# Residue replacements in an antibody Fv modelled against histone H1.3

The target was the H15 domain of *Caenorhabditis elegans* histone H1.3.

Target sequence (residues cited without a prefix): AHPPYINMVTAAINGLKERKGSSKIAILKYITKNYNVGDQIIKINARLRDTLNKGVVSKALVQSVGTGASGRFRVTE

Starting Fv (heavy chain H:, light chain L:, each numbered sequentially): VH: QVQLQQSGPRLVRPSQTLSLTCAISGDSITSKSVSWSWIRQSPSRGLEWLGRTHYSGTWKNYYAVSVKSRITVNPDTSRNQFTLQLNSVTPEDTALYYCARLPIGIDKLGLLDYWGQGTLVTVSS VL: QSALTQPASVSGSPGQSITISCTGTSSDVLRAYDVSWYQQHPDKAPKVLLYDDSTRPSGVSSRFSGSKSGNTASLTISGLQAEDQADYHCSSLLSTDRYVFGGGTKLTVL

The two are predicted to dock like this:
């Protein structure tokens, strides 16, 4: 069991504390290390990408550097 | 440096089995972070992924729906190679066949980063 | 047909920039899934240019760049050169048993 993906993303960004924000890969590594999300990496990555996109659209997240999967993400203040 | 070297017959008669081999150097077929794929290319269908084999403590095979009833991908650990068997071929299976490496890891998904040289297989009587 | 749609051909002159599109036939395919791009010269195997929508492997020129907006991914080639004349393919790994390619785009350098 694990929290909702947006909560895990928020915890990852806050825990990583990267000045320009966190990359999708860094967030993915954090989540797979710290939460019980299973071992189907293709599916986990797809859910993470969907969560990041929805978070930026809802303004829960800010994509501060780059676009797409190479972008950097911060939590909205 | 990873290299993939293909071998196998280039002419196969209808209803027979197409069989190709891909020998791997510079990597191990049992690497848990990669899987080993077969792809084919024809003018009418373009590039078409057929299937893959992956070692993650046990061997698992995954096949495209279009060929699932006819395909087998077999690893050979002792020779560090893997084979494609496609049963009951028809002229529609005529294509240029490639083997390729597909990383399955957190850092790399969805890229076929090393390809074999290609083998044109003609299915004709 | 394919789950990914590409234009059949594009053309440009040396020094120009061109963009090749790749669109999911279902509206959410490329929103959730990574896109890879391959260059294929005649009689050669494809060579990866980009993965994860925009990441270049080591050794790929920065003239090749990628982006994605909604359900459409784009490959941009800047400073077009004669050797860029090739076929270009997009792809995506949609599940453990579903790897899909676009129909391919032939780039002609005039």
């Amino acid at each position: 069991a694990h929290p909702p993906y947006i909560n895990m993303v928020t915890a990852a960004i806050n825990g990583l504390k990267e000045r320009k924000g966190s990359s999708k890969i860094a967030i993915l590594k954090y989540i797979t290390k710290n939460y019980n999300v299973g071992d189907q990496i293709i599916k986990i990555n797809a859910r993470l990408r969907d969560t990041l996109n929805k978070g930026v659209v809802s303004k829960a997240l800010v994509q501060s550097v780059g676009t797409g999967a190479s972008g950097r993400f911060r939590v909205t203040e | 440096q990873v290299q993939l070297q293909q071998s196998g017959p280039r002419l196969v008669r209808p209803s027979q089995t197409l069989s190709l081999t891909c020998a791997i150097s510079g990597d191990s077929i049992t690497s848990k972070s990669v899987s080993w794929s077969w792809i084919r290319q024809s003018p009418s269908r373009g590039l078409e992924w057929l299937g893959r084999t992956h070692y993650s403590g046990t061997w698992k095979n995954y096949y495209a729906v279009s060929v699932k009833s006819r395909i087998t991908v077999n690893p050979d650990t002792s020779r560090n190679q893997f084979t494609l068997q496609l049963n009951s071929v028809t002229p529609e299976d005529t294509a240029l066949y490639y083997c390729a490496r597909l990383p399955i890891g957190i850092d790399k998904l969805g890229l076929l980063d090393y390809w074999g040289q290609g083998t044109l297989v003609t299915v004709s009587s | 047909q394919s789950a990914l749609t590409q234009p059949a051909s594009v053309s440009g002159s040396p020094g120009q920039s061109i963009t090749i599109s790749c669109t999911g036939t279902s509206s959410d395919v490329l929103r959730a899934y990574d896109v890879s791009w391959y260059q294929q010269h005649p009689d050669k195997a494809p060579k990866v240019l980009l993965y994860d929508d925009s990441t270049r492997p080591s050794g790929v020129s920065s003239r090749f760049s990628g982006s994605k907006s909604g359900n459409t991914a784009s490959l941009t080639i800047s400073g077009l050169q004669a050797e860029d004349q090739a076929d270009y393919h997009c792809s995506s790994l949609l599940s453990t048993d579903r790897y899909v390619f676009g129909g391919g785009t032939k780039l002609t350098v005039l």

All structures and binding outcomes were predictions of the interface and its quality, and none was tested by experiment.

## 1. H:L109V and L:D53Q

The mutant carrying H:L109V and L:D53Q was predicted to bind worse than the starting Fv, which remained the template. In the template, H:Leu109 of CDR-H3 lay against Ile41 and Asn45, and L:Asp53 of CDR-L2 formed a salt bridge with Arg49. The mutant could not be placed reliably on the target, so its contacts were unknown. Either the shorter hydrophobic side chain or the missing charge could have been responsible.

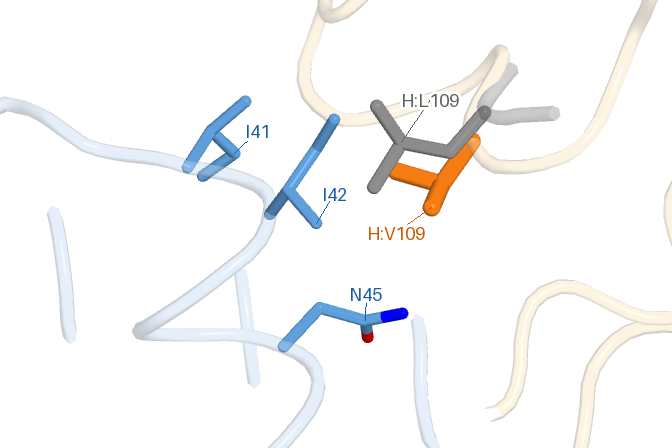
H:L109V is shown with the old side chain in gray, the new one in orange, and target residues Ile41, Ile42 and Asn45 in blue. Only one of the repeated predictions is pictured each time, with dashes for its possible hydrogen bonds; a bond that most other predictions lack is treated as absent in the text.

## 2. L:A32L and L:T96P

With L:A32L and L:T96P, predicted affinity was much higher, and this mutant became the template. L:Ala32 of CDR-L1 had only grazed Ala46 and Arg49, whereas leucine rested against Ala46 and Asp50. In CDR-L3, proline turned the marginal contact of L:Thr96 with Ile42 into steady packing. L:Arg31 also gained a salt bridge to Asp50, H:Leu109 reached Ile42, and H:Asp107 met Ile25. Fuller nonpolar coverage of the helix bearing Ile42 and Ala46 probably helped, although the share of each replacement was unresolved.

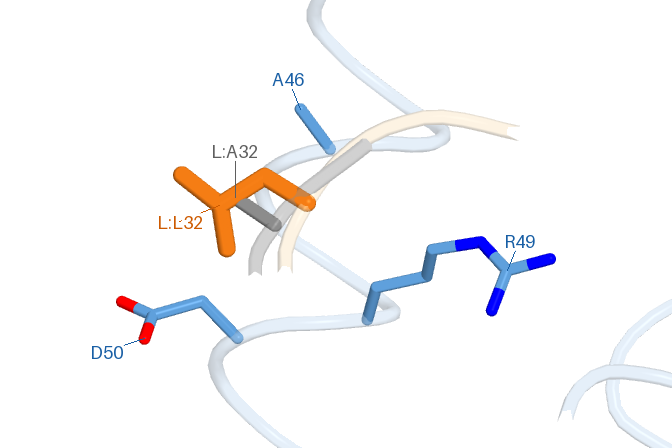
L:A32L is shown with target residues Ala46, Arg49 and Asp50.

## 3. H:G110N and L:L32I

The combination of H:G110N and L:L32I scored far below the template and was dropped. H:Gly110 of CDR-H3 had no stable target contact, and asparagine only brushed Ile42 and Asn45. L:Ile32 still touched Asp50 and made a backbone hydrogen bond to Arg49, but it no longer covered Ala46, and the L:Arg31 salt bridge disappeared. A side chain branched nearer the backbone may have fitted this helix poorly, or CDR-H3 may have needed the flexibility of glycine.

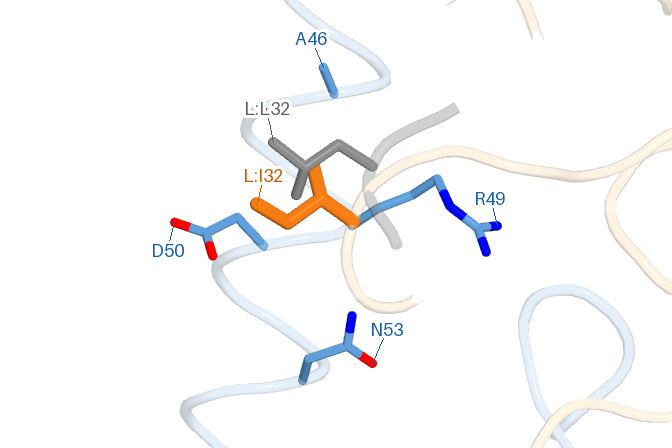
L:L32I is shown with target residues Ala46, Arg49, Asp50 and Asn53.

## 4. H:I106D and L:Y33F

Introducing H:I106D and L:Y33F left predicted affinity about the same, and the template was kept. H:Ile106 of CDR-H3 had lain against Leu28, Lys29 and Ile41. Aspartate gave up Ile41 but stayed on Leu28 and Lys29 and hydrogen-bonded to Thr32, so a polar interaction may have offset the lost hydrophobic one. In CDR-L1, L:Phe33 covered Ile42 and Ala46 as tyrosine had.

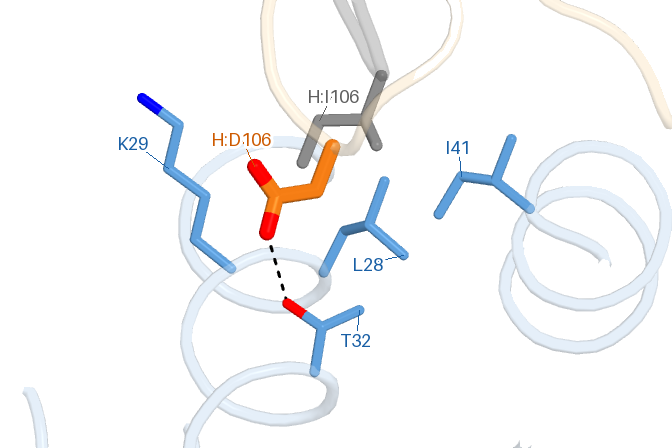
H:I106D is shown with target residues Leu28, Lys29, Thr32 and Ile41.

## 5. H:L109W and L:D34Y

The pair H:L109W and L:D34Y was computed to be strongly unfavorable and was not retained. H:Leu109 had contacted Ile42 and Asn45, while L:Asp34 of CDR-L1 had formed salt bridges with Lys24 and Arg49 and a hydrogen bond with Asn45. No dependable binding geometry emerged for the mutant. Crowding by the aromatic rings and removal of an acid from a basic patch were both plausible causes.

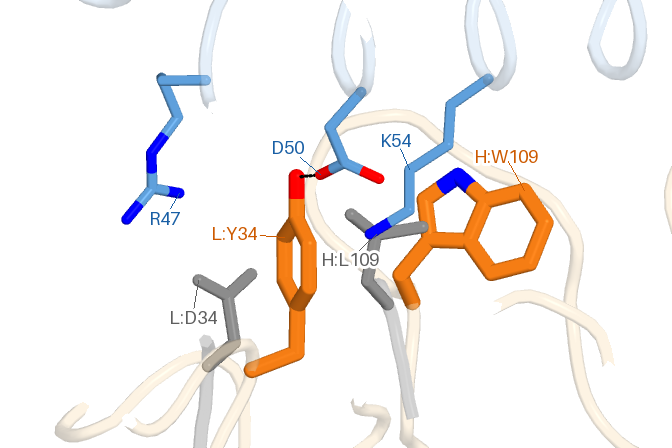
L:D34Y and H:L109W are shown with the old binder superposed on the new pose, alongside target residues Arg47, Asp50 and Lys54.

## 6. L:Y33F

On its own, L:Y33F scored about level with the template and was not carried forward. Either ring sat against Ile42 and Ala46, suggesting that the hydroxyl contributed little. Framework residue L:Lys68 gained packing and a backbone hydrogen bond with Ala69, while the salt bridge from L:Arg31 to Asp50 was lost without net cost. Comparison with mutant 4 implied that H:I106D was also roughly neutral.

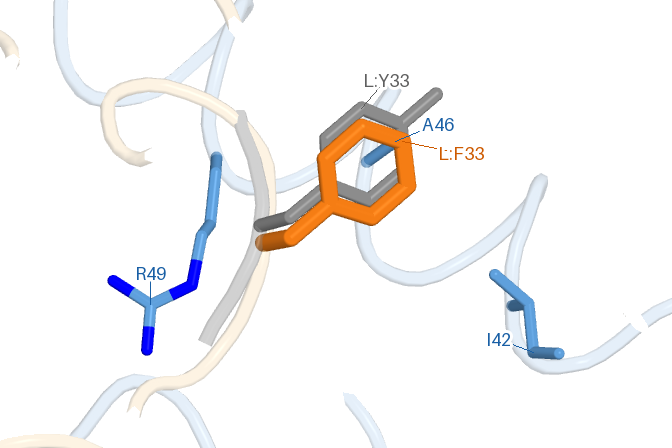
L:Y33F is shown with target residues Ile42, Ala46 and Arg49.

## 7. L:R31S and L:L32G

Predicted affinity was much lower with L:R31S and L:L32G, so the template stood. L:Ser31 made a backbone hydrogen bond to Asn53 in place of arginine's salt bridge to Asp50. Glycine, lacking the side chain that had covered Ala46 and Asp50, merely skimmed the helix. H:Leu109 and L:Tyr33 also lost contact with Ile42, which suggested that trimming CDR-L1 had loosened packing beyond the replaced residues.

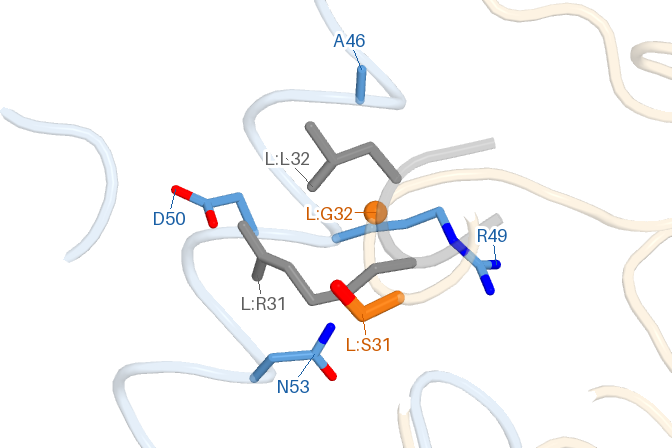
L:L32G and L:R31S are shown with target residues Ala46, Arg49, Asp50 and Asn53.

## 8. L:L32A and L:L93I

The reversion L:L32A, together with L:L93I, was predicted to bind much worse and was discarded. Alanine made only glancing contact with Ala46, Arg49 and Asp50, and H:Leu109 and L:Tyr33 again parted from Ile42. In CDR-L3, L:Ile93 met Ile42 as leucine had. The contacts therefore pointed to the loss of L:Leu32, although a cost from L:L93I could not be excluded.

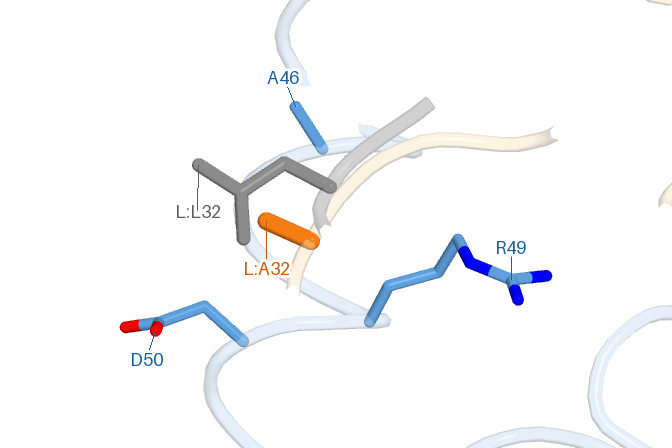
L:L32A is shown with target residues Ala46, Arg49 and Asp50.

## 9. H:K108R and L:L30I

The mutant with H:K108R and L:L30I scored slightly above the template and replaced it. Neither position, in CDR-H3 and CDR-L1 respectively, touched the target consistently before or after. L:Leu32 added contact with Arg49, while H:Leu109 lost Ile42. These conservative replacements may have adjusted the loops, but the contacts did not explain the small gain.

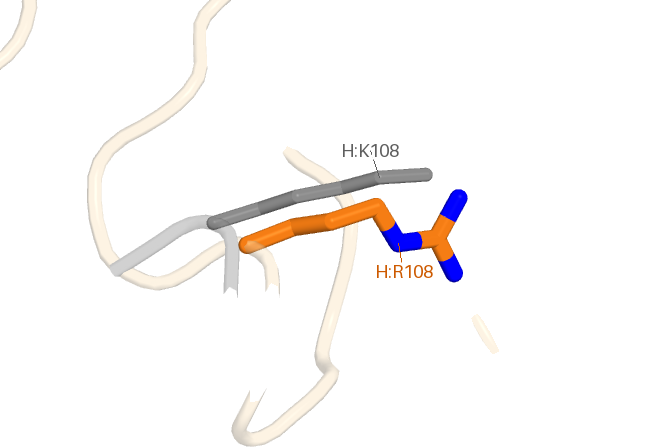
H:K108R is shown, with no target residue near enough to be drawn.

## 10. H:S31A

The replacement H:S31A was computed to be essentially neutral and was not adopted. Neither serine nor alanine at this CDR-H1 position engaged the target steadily. A hydrogen bond appeared elsewhere, between L:Asp53 and Ser70, without evident benefit.

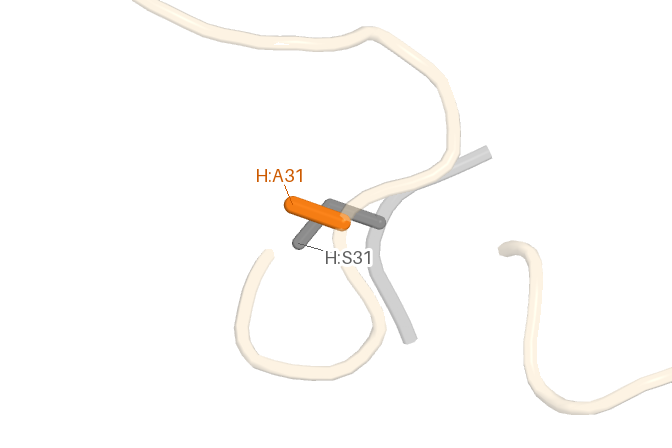
H:S31A is shown, with no target residue within drawing range.

## 11. L:Y33I and L:D34T

Combining L:Y33I with L:D34T gave a far lower predicted affinity, and the template was unchanged. L:Ile33 made no lasting contact where tyrosine had covered the helix. L:Thr34 hydrogen-bonded to Lys24 but lacked aspartate's salt bridges to Lys24 and Arg49 and its hydrogen bond to Asn45. The Fv shifted, bringing H:Ile104 onto Ile41 and Ile42 and taking L:Leu32 off Ala46. The new contacts apparently could not make up for losing the ring, the charge or both.

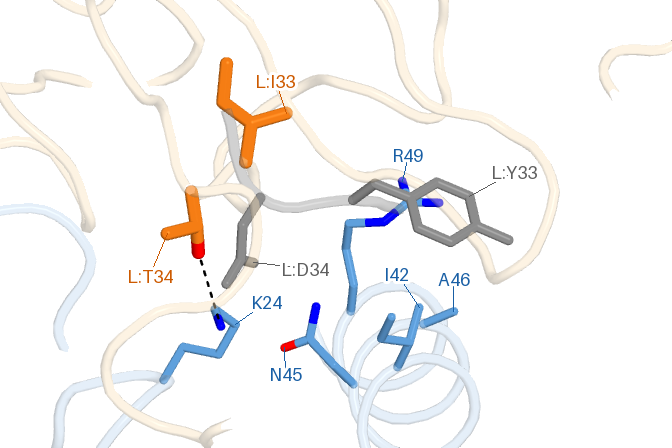
L:D34T and L:Y33I are shown with target residues Lys24, Ile42, Asn45, Ala46 and Arg49.

## 12. H:P103V

The H:P103V mutant was predicted to bind slightly better and became the template. Neither proline nor valine at this CDR-H3 position made a persistent target contact. Relative to the preceding template, however, H:Asp107 exchanged packing against Ile25 for a salt bridge with Lys29, and H:Leu109 regained Ile42. L:Arg31 added a backbone hydrogen bond to Asn53, while L:Leu32 left Arg49. The effect was presumably indirect, perhaps through release of proline's constraint on the loop backbone.

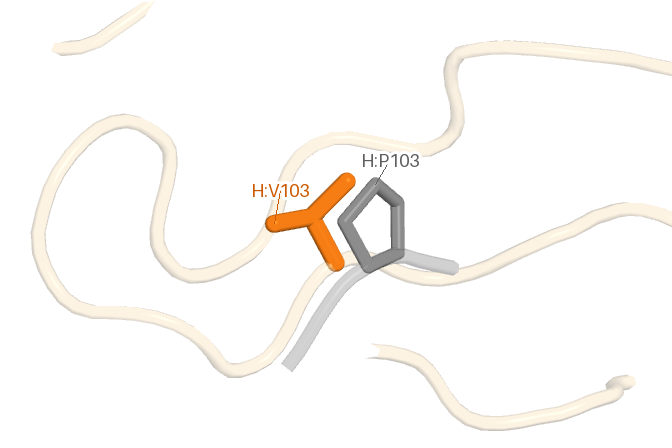
H:P103V is shown, with no target residue close enough to appear.

## 13. L:D53Y

The single replacement L:D53Y was computed to be unfavorable and was rejected. Tyrosine lay against Arg49 and Ala69, whereas aspartate had formed a salt bridge with Arg49. Neighboring L:Asp52 gained a backbone hydrogen bond to Ser70 but lost its salt bridge to Lys24. Charge pairing seemed more valuable here than added surface, consistent with mutant 1, which had also neutralized this position.

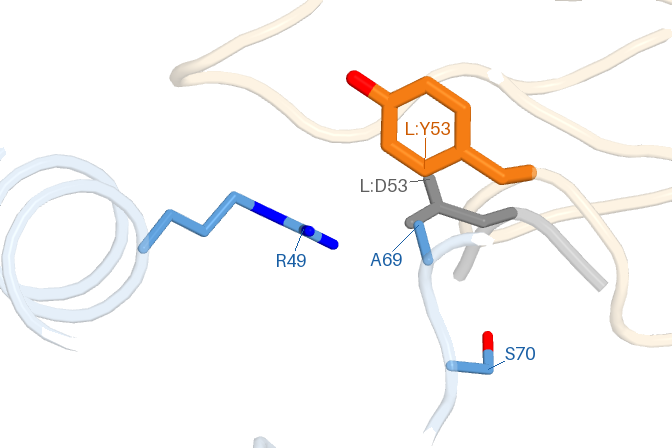
L:D53Y is shown with target residues Arg49, Ala69 and Ser70.

## 14. H:D107W and L:L32H

With H:D107W and L:L32H, the Fv scored far below the template, and neither replacement was kept. Tryptophan abolished the salt bridge from H:Asp107 to Lys29 and scarcely reached Ile25. Histidine made only faint contact with Ala46, Arg49 and Asp50, where leucine had fitted against the helix. Both rings thus displaced a defined interaction without supplying another, and either could have driven the decline.

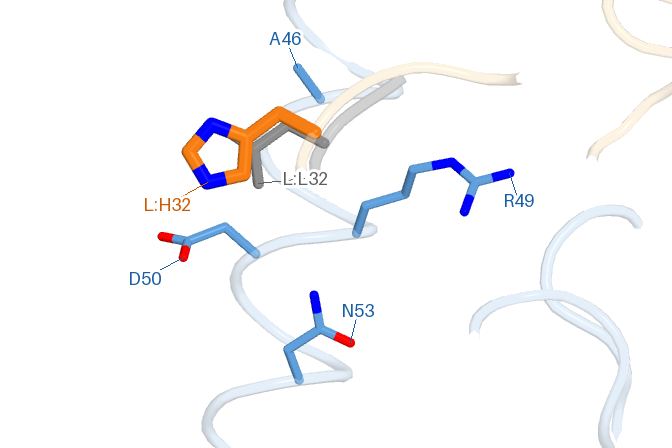
L:L32H is shown with target residues Ala46, Arg49, Asp50 and Asn53.

## Final design and predicted preferences

The best design was mutant 12, which carried H:P103V, H:K108R, L:L30I, L:A32L and L:T96P. Its interface was modelled with confidence, and its predicted affinity was far higher than that of the starting Fv.

Final sequence: VH: QVQLQQSGPRLVRPSQTLSLTCAISGDSITSKSVSWSWIRQSPSRGLEWLGRTHYSGTWKNYYAVSVKSRITVNPDTSRNQFTLQLNSVTPEDTALYYCARLVIGIDRLGLLDYWGQGTLVTVSS VL: QSALTQPASVSGSPGQSITISCTGTSSDVIRLYDVSWYQQHPDKAPKVLLYDDSTRPSGVSSRFSGSKSGNTASLTISGLQAEDQADYHCSSLLSPDRYVFGGGTKLTVL

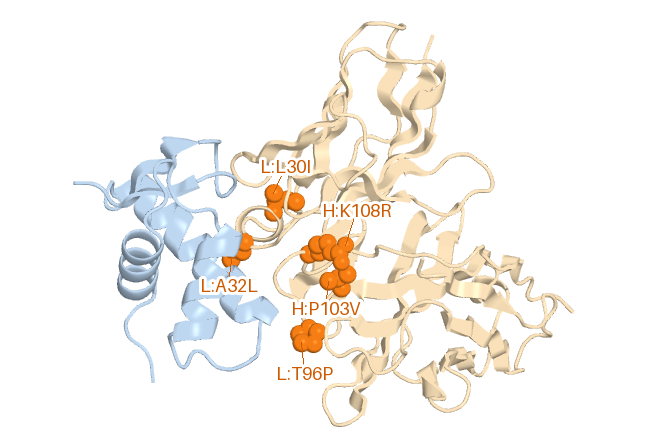
The final complex is shown with the target in pale blue, the binder in pale orange, and side chains that differ from the start as orange spheres.

The predictions favored nonpolar coverage of the helix bearing Ile41, Ile42 and Ala46, supplied by H:Leu109, L:Leu32, L:Tyr33, L:Leu93 and L:Pro96. Leucine appeared best at L:32, since mutants introducing glycine, alanine, isoleucine or histidine all scored far lower, although each carried a second replacement. At L:33, tyrosine and phenylalanine served about equally.

They also favored acids facing the target's basic residues: L:Asp34 and L:Asp52 against Lys24 and Arg49, L:Asp53 against Arg49, and H:Asp107 against Lys29. L:Arg31 supplied the opposite charge for Asp50, though that pairing appeared dispensable. H:106 tolerated isoleucine or aspartate, and replacements at loop positions outside the interface offered slight gains at most. The changes to avoid, by these predictions, were removing the interface acids, shrinking or reshaping L:Leu32, and substituting bulky aromatics for side chains that already paired or packed with the target.